The target is ribosomal protein S18-alanine N-acetyltransferase from Saccharospirillum. The site lies mainly along its β-strands and neighbouring loops, and the starting design is an 83-residue minibinder. All structures and binding effects described here are computed predictions, not measurements.

Target sequence: MMHLTPADSRMLDRVRRIDLSAGLHPWPETALVRALQAGELQLATVGNETLGFLVSQAVLDETTLMHLAVAGEHQRQGWGWQMMQGWVEQQRRAGQQRLLLEVRTTNQAAISLYRSLGFDTVGQRRGYYVSPDDVEDALVMALTLSPTGSDPNGVGA

Starting binder: MIEHSIRRFRGETVHIYKIFVNERDTINAYNLVRGGRVVTVIIQFLRDGFPFHLRRLENVDYPNAGEYLEDNLDDILEEFRRL

The predicted pose of the binder on its target:
């Protein structure tokens, strides 16, 4: 059973190793430190194994997914989808009304994953991702959440 | 330029100040009001409309929504320059 649990600054080395092993776009160490200090980083675990992590920021009733990494040795086994599903449900239980993320337009695997969870494209930003060798556009995707526990049986009981 | 708006959030009043720093960058300052006083401040730093950093101040006590911003604007702008 995969669990999302908050991490603290003692987990920096583990988080950094996972991010680097995930391959494509690791965050700078300073960004990971800030996320850990702010309580914004959650580990995805099964038993004693850490599969990956995500970083998200809540402001009022909206939460933005800032980063998601699956450890390289655990990739292409569906864990990214399970992490996103768990995070979406976590946010729904917390009463959030809207989730937001940005994704490189060329990352079709991630886009397909987000669409399968109900995210829709709501915008595009030209030249958002800048690297020494490349400039890539970003899609902005959003999911509107339904209220948790819309269960009317309590009324009928 | 600073735009000011007000909304409700879970029964509380929230004053929102959008600070336009330059063509790409904005700062949103959220002042959560309880009992007529500011008790929580959230500062969100955005580039091209997408957040990249968040600062949260819990258990503060300011007499009104504008006072935190007036007292702290220069420090907020300086923090942004260091990000």

The target offers a hydrophobic patch at Val59 and Leu60, beside acidic Asp61. The site also includes a strand surface around Thr64, Leu101 and Glu102, along with Arg125, Tyr128 and the stretch from Ala94 to Gln96. Each variant is built on and compared with the running best, initially the starting design.

## Variant 1

Is arginine 10 to glutamate with proline 51 to lysine a gain, a loss or neutral for predicted binding?

Result: A large loss. In the running best, binder Arg10 hydrogen-bonds to target Gln96 and the Ala94 backbone, while binder Pro51 rests against target Thr64. The variant cannot be placed reliably on the target. Glutamate cannot donate hydrogen bonds as arginine does, but either substitution could be responsible.

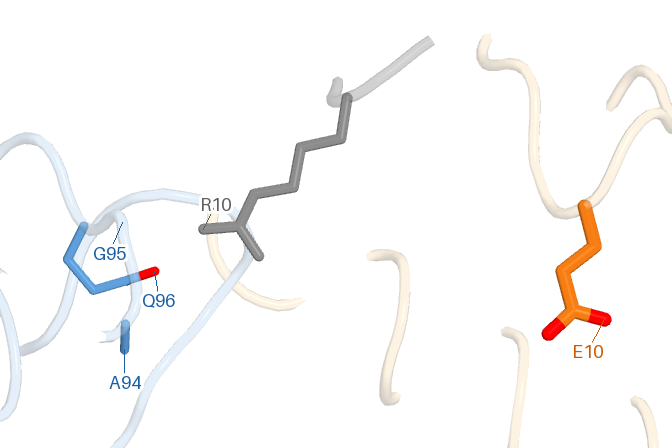
Arginine 10 to glutamate, overlaid on the earlier pose near target Ala94, Gly95 and Gln96, with the old side chain gray, the new one orange and target residues blue. Here and below, any dashes link polar atoms that lie close in one sampled model; the description keeps to bonds found in a majority of the models.

## Variant 2

Should aspartate 48 to proline with leucine 54 to serine be considered a predicted gain in binding?

Result: No, it is far worse. Binder Asp48 originally makes a backbone hydrogen bond to target Arg125 and touches Tyr128, while binder Leu54 lies against target Gln57 and Val59. No dependable pose emerges afterwards. Proline restricts the backbone and may distort the loop, though this pair does not isolate its effect.

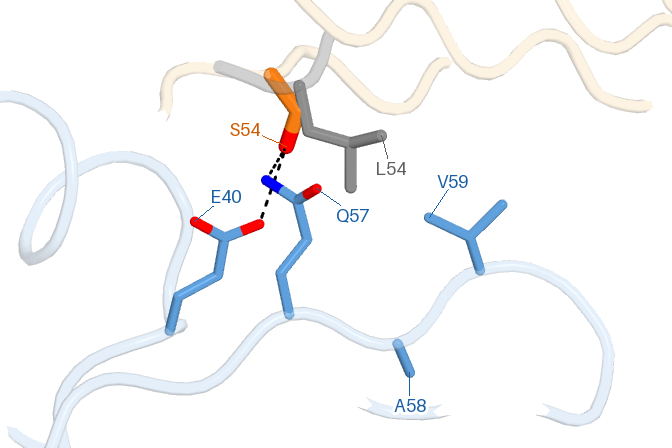
Leucine 54 to serine, with target Glu40, Gln57, Ala58 and Val59.

## Variant 3

Tyrosine 30 to asparagine: good idea or bad idea for binding?

Result: Bad idea; predicted binding drops sharply. Binder Tyr30 covers target Val59 and Leu60, and with asparagine the binder's placement becomes uncertain. A short, polar side chain probably cannot replace the ring on this hydrophobic patch.

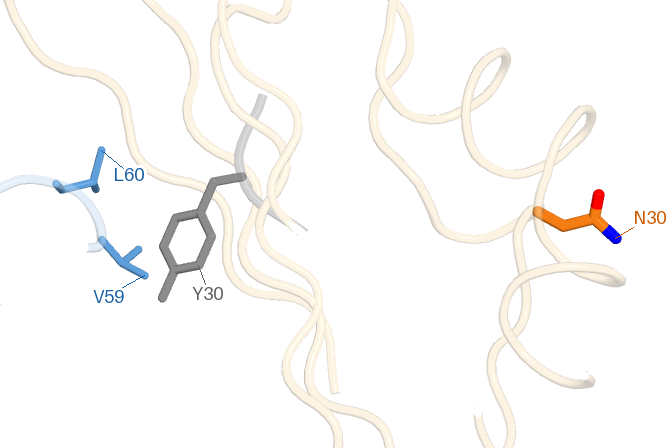
Tyrosine 30 to asparagine, overlaid on the earlier pose beside target Val59 and Leu60.

## Variant 4

Does arginine 10 to glycine with phenylalanine 50 to leucine improve recognition of the target?

Result: No, predicted recognition worsens. Binder Phe50 sits against target Thr64, Leu100, Leu101, Glu102 and Tyr128, whereas neither Leu50 nor Gly10 of the variant holds a lasting contact. The ring's packing and the arginine's hydrogen bonds vanish together, so their costs cannot be separated.

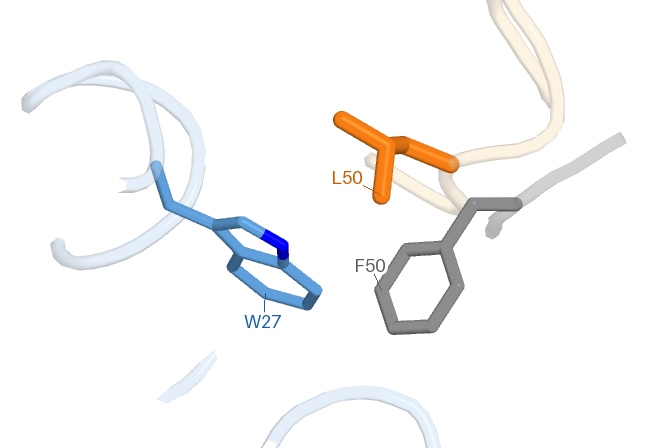
Phenylalanine 50 to leucine near target Trp27, with the old binder overlaid on the new pose.

## Variant 5

Does phenylalanine 9 to leucine with phenylalanine 50 to tyrosine leave binding better or worse than in the running best?

Result: Worse, as modelled. Binder Leu9 touches target Leu60 and Asp61, as Phe9 does. Binder Tyr50 keeps target Thr64, Leu101 and Glu102, trades Leu100 and Tyr128 for Arg125, and hydrogen-bonds to the backbones of Leu65 and Glu102. Added hydrogen bonds do not guarantee a gain, and the contacts leave the cause unclear.

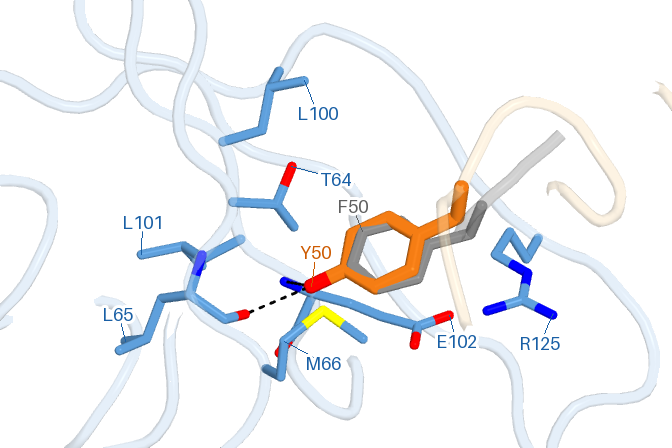
Phenylalanine 50 to tyrosine, with target residues including Thr64, Leu65, Glu102 and Arg125.

## Variant 6

How would you label valine 14 to leucine for binding: gain, loss or neutral?

Result: A large predicted loss. Binder Val14 meets target Leu60 from the second strand, and the leucine variant has no reliable pose. Both residues are hydrophobic, so the likelier issue is leucine's extra length or the loss of valine's strand-favoring β-branch.

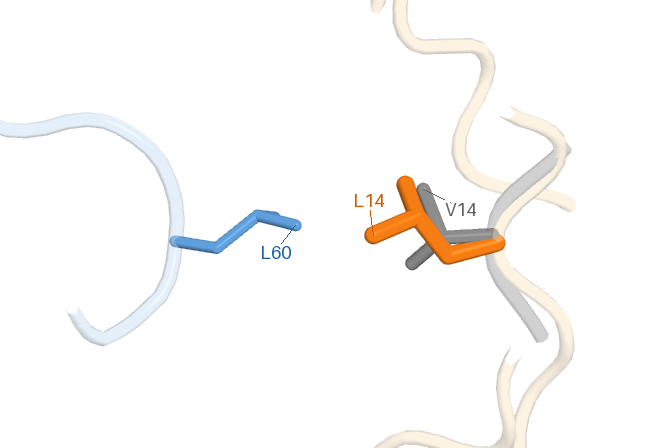
Valine 14 to leucine, overlaid on the earlier pose beside target Leu60.

## Variant 7

Should tyrosine 30 to leucine with arginine 56 to valine count as a gain-of-binding variant?

Result: No, it is predicted to lose binding. Binder Leu30 keeps target Leu60 but no longer reaches Val59. Binder Val56 loses the arginine's hydrogen bond to the target Ala58 backbone. Either shortened side chain could account for the decline.

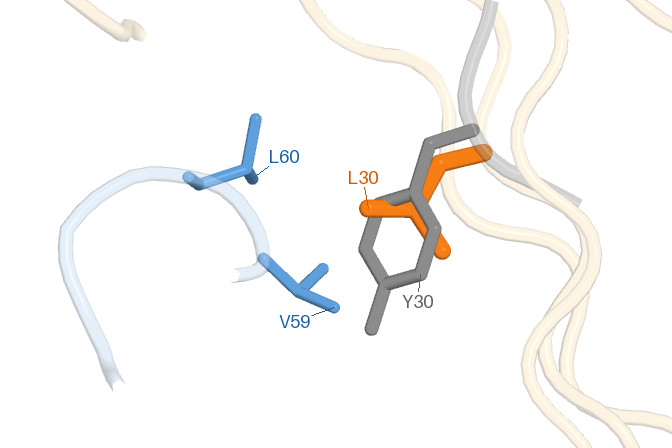
Tyrosine 30 to leucine, with target Val59 and Leu60.

## Variant 8

Arginine 10 to glutamate with proline 51 to alanine: good idea or bad idea?

Result: Bad idea; expected binding falls steeply. No trustworthy pose remains to show the former contacts with target Ala94, Gln96 and Thr64. Glu10 is shared with variant 1, which makes it a suspect, but both variants also remove binder Pro51.

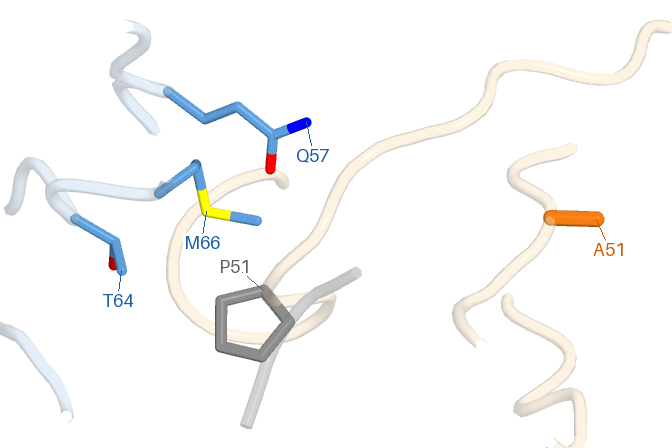
Proline 51 to alanine, overlaid on the earlier pose near target Gln57, Thr64 and Met66.

## Variant 9

Does arginine 47 to isoleucine confer improved recognition of the target?

Result: No; predicted recognition is essentially unaffected. Either side chain only grazes target Tyr128, so there is probably little to gain or lose. The substitution is not kept.

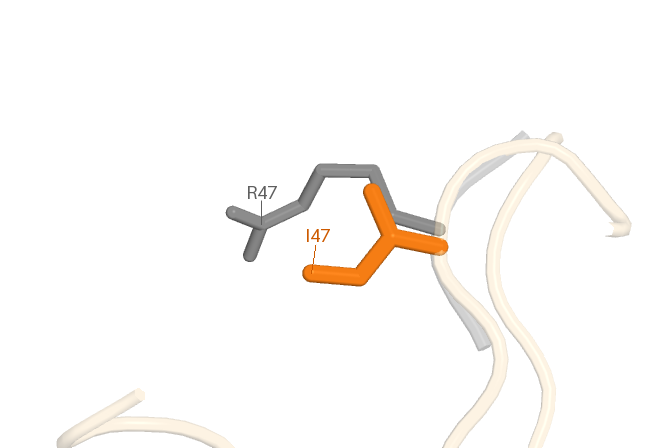
Arginine 47 to isoleucine, with no target residue close enough to draw.

## Variant 10

Is binding better or worse after arginine 7 to asparagine with proline 51 to leucine?

Result: Far worse in the prediction. The substitutions remove binder Arg7, which forms a salt bridge with target Asp61, and the proline against target Thr64. The new pose is unresolved. Every replacement of binder Pro51 so far fares very poorly, but always alongside another substitution.

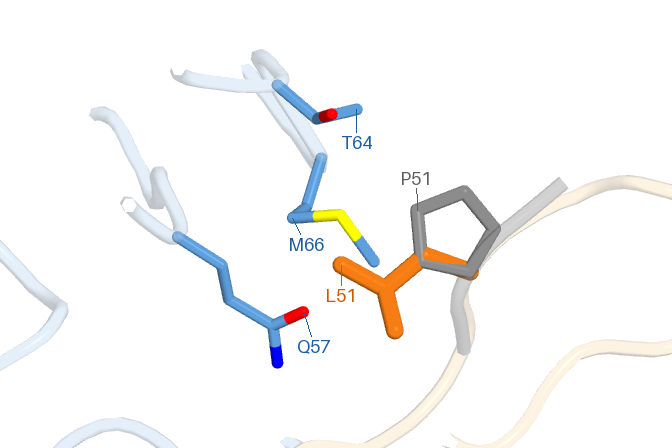
Proline 51 to leucine, overlaid on the earlier pose near target Gln57, Thr64 and Met66.

## Variant 11

Is glutamate 12 to tyrosine a gain, a loss or neutral for binding?

Result: A predicted gain, and this variant becomes the running best. Position 12 lies on the binder's second strand and makes no persistent target contact with either side chain, so direct contacts do not explain the improvement.

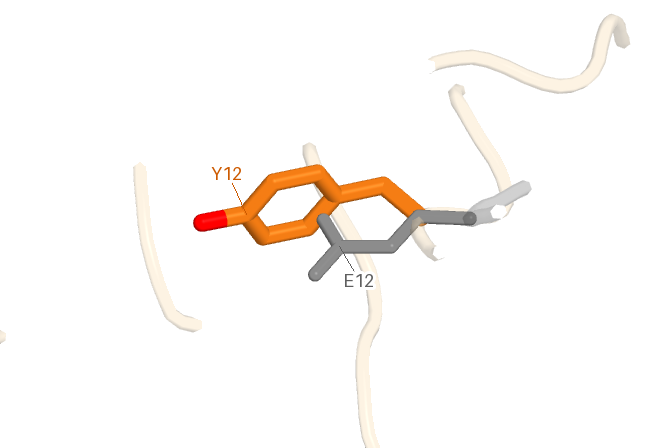
Glutamate 12 to tyrosine, with no target residue near enough to show.

## Variant 12

Should leucine 54 to serine alone be considered a gain-of-binding variant?

Result: No, computed binding is about the same, and the leucine stays. Binder Ser54 exchanges packing against target Gln57 and Val59 for backbone and side-chain hydrogen bonds to Gln57. Binder Ile42 and Gln44 gain contact with target Val59, perhaps compensating. This points toward the proline as the problem in variant 2, although the background now differs.

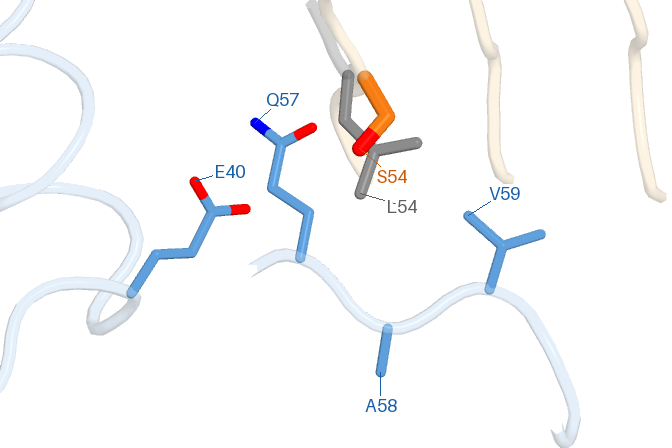
Leucine 54 to serine, with target Glu40, Gln57, Ala58 and Val59.

## Variant 13

Phenylalanine 50 to valine with phenylalanine 52 to methionine: good or bad for binding?

Result: Bad; predicted binding drops. In the running best, binder Phe50 contacts target Thr64, Leu101, Glu102 and Arg125, whereas valine reaches only Glu102 and Tyr128. Binder position 52 stays marginal, brushing target Met66 and now Tyr128. Binder Arg10 also loses its hydrogen bonds to target Ala94, Gly95 and Gln96. Losing the ring at position 50 is a plausible but unisolated cause.

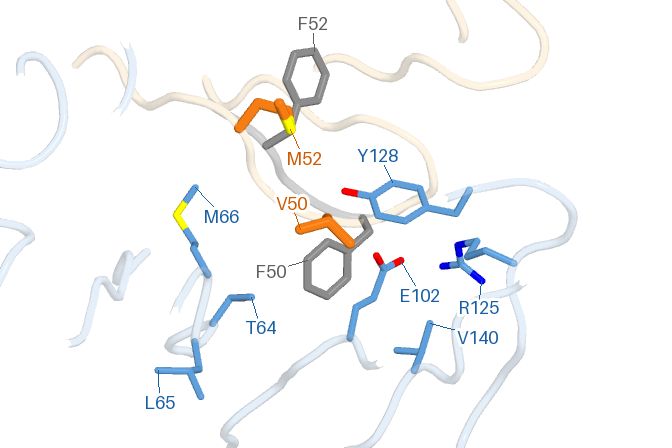
Phenylalanine 50 to valine and phenylalanine 52 to methionine, with target residues including Thr64, Met66, Glu102 and Tyr128.

## Variant 14

Does arginine 47 to leucine with leucine 83 to glutamine improve recognition?

Result: No, modelled recognition worsens. Binder position 47 loses faint contact with target Arg125 and Tyr128, while position 83 still skims target Arg34. The pose shifts: binder Arg24 meets target Tyr128 and binder Gln44 hydrogen-bonds to target Gln57, but binder Arg10 loses its hydrogen bonds. That rearrangement may matter more than either local change.

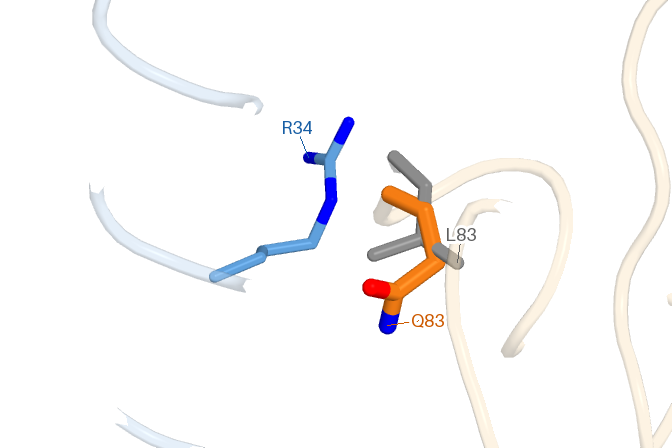
Leucine 83 to glutamine near target Arg34, with the old binder overlaid on the new pose.

## Variant 15

Does asparagine 31 to valine with glutamate 70 to arginine leave binding better or worse?

Result: Better by prediction, and both join Tyr12 in the running best. Neither position steadily touches the target before or after, though binder Ile42 gains contact with target Val59. Valine may stabilize the binder's third strand, but its effect cannot be separated from that of Arg70 in the helix.

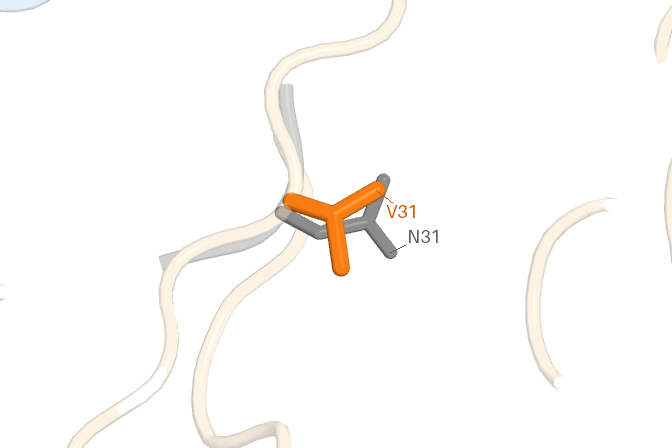
Asparagine 31 to valine, with no target residue close enough to draw.

## Variant 16

Which label fits arginine 8 to glutamate with isoleucine 42 to methionine: gain, loss or neutral?

Result: A gain in predicted binding, and both are carried forward. Binder Met42 reaches target Leu60 as well as Val59, while binder Leu32 loses its contact with Leu60. The longer, flexible methionine may fit this patch better. Binder position 8 has no stable target contact either way, but its charge reversal could also contribute.

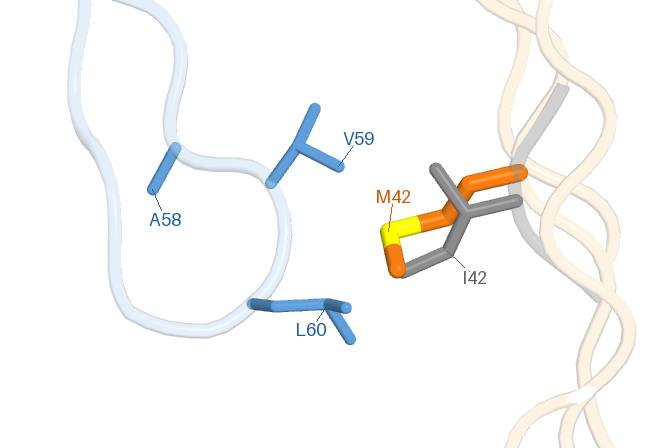
Isoleucine 42 to methionine, with target Ala58, Val59 and Leu60.

## Variant 17

Should phenylalanine 9 to leucine alone count as a gain-of-binding variant?

Result: No, predicted binding is far worse. Binder Leu9 still meets target Leu60 and Asp61. Elsewhere, binder Phe50 trades target Val140 for Tyr128, binder Asp48 stops packing against target Arg125, and binder Gln44 gains a hydrogen bond to target Gln57. These changes hardly explain so large a loss; the flat ring may provide a fit that leucine cannot.

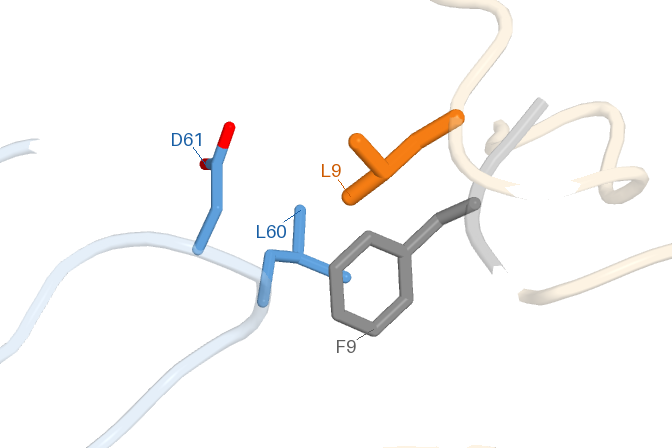
Phenylalanine 9 to leucine, with target Leu60 and Asp61.

## Variant 18

Histidine 53 to tyrosine: good idea or bad idea for binding?

Result: Neither, really. Predicted binding holds steady, and the histidine stays. Binder His53 leans on target Arg34, while tyrosine makes no consistent contact, suggesting that this interaction contributes little.

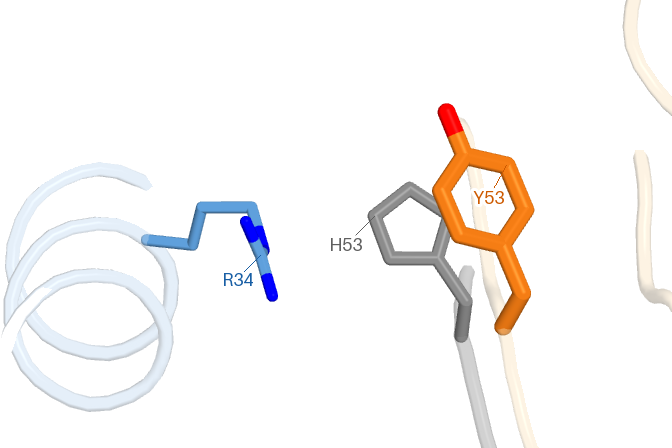
Histidine 53 to tyrosine, with target Arg34.

## Variant 19

Does phenylalanine 9 to tyrosine with aspartate 48 to glutamate confer improved recognition?

Result: No, predicted recognition worsens greatly. Binder Tyr9 retains target Leu60 and Asp61, but binder Glu48 loses the backbone hydrogen bond and packing with target Arg125 and merely grazes Tyr128. Binder Arg10 lets go of target Gly95 and Gln96, and binder Met42 of target Val59. New contacts from binder Leu32 to target Leu60 and binder Gln44 to target Gln57 apparently do not compensate. Either conservative substitution could be the cause.

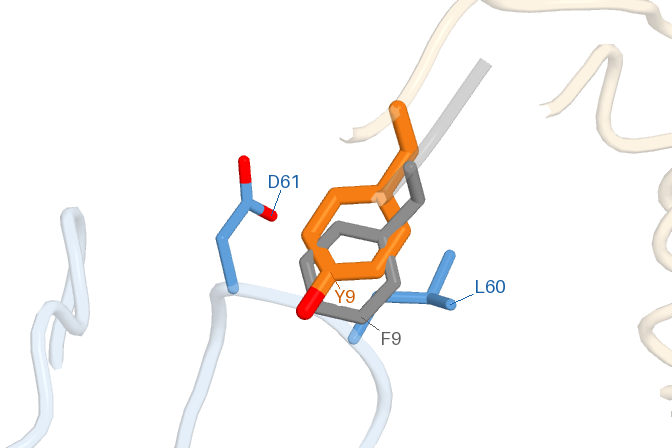
Phenylalanine 9 to tyrosine, with target Leu60 and Asp61.

## The overall best

Variant 16 is the overall best, with far better predicted binding than the start. It carries arginine 8 to glutamate, glutamate 12 to tyrosine, asparagine 31 to valine, isoleucine 42 to methionine and glutamate 70 to arginine.

Final binder: MIEHSIREFRGYTVHIYKIFVNERDTINAYVLVRGGRVVTVMIQFLRDGFPFHLRRLENVDYPNAGEYLRDNLDDILEEFRRL

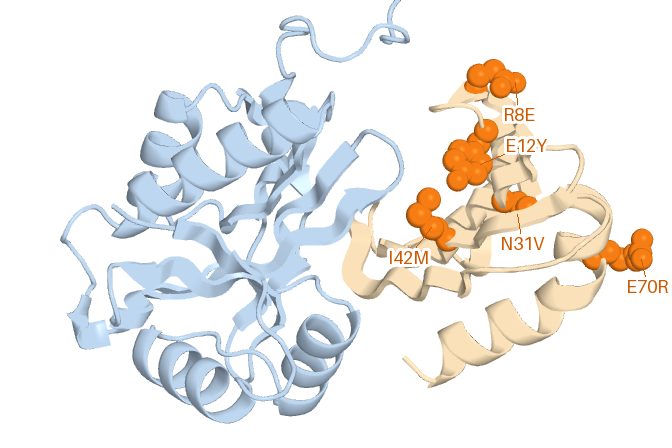
The final complex, with the target pale blue, the binder pale orange and side chains that differ from the start as orange spheres.

## What this target wants

The predictions favor closely fitted hydrophobic cover over target Val59 and Leu60, supplied by binder Phe9, Val14, Tyr30 and Met42. Single substitutions argue strongly against leucine at 9 or 14 and asparagine at 30.

With less certainty, because the evidence comes from paired substitutions, they favor binder Phe50 and Pro51 on the surface around target Thor64. The same holds for the polar links: binder Arg7 to target Asp61, binder Arg10 to target Ala94 through Gln96, binder Asp48 to target Arg125, and binder Arg56 to target Ala58.

Binder positions 47, 53 and 54 tolerate isoleucine, tyrosine and serine respectively, and Tyr12 shows that a predicted gain can arise without direct contact. Overall, the predictions favor exploring such positions while avoiding smaller replacements for the central aromatic rings, removal of the anchoring arginines, or disturbance of binder residues 48 to 51.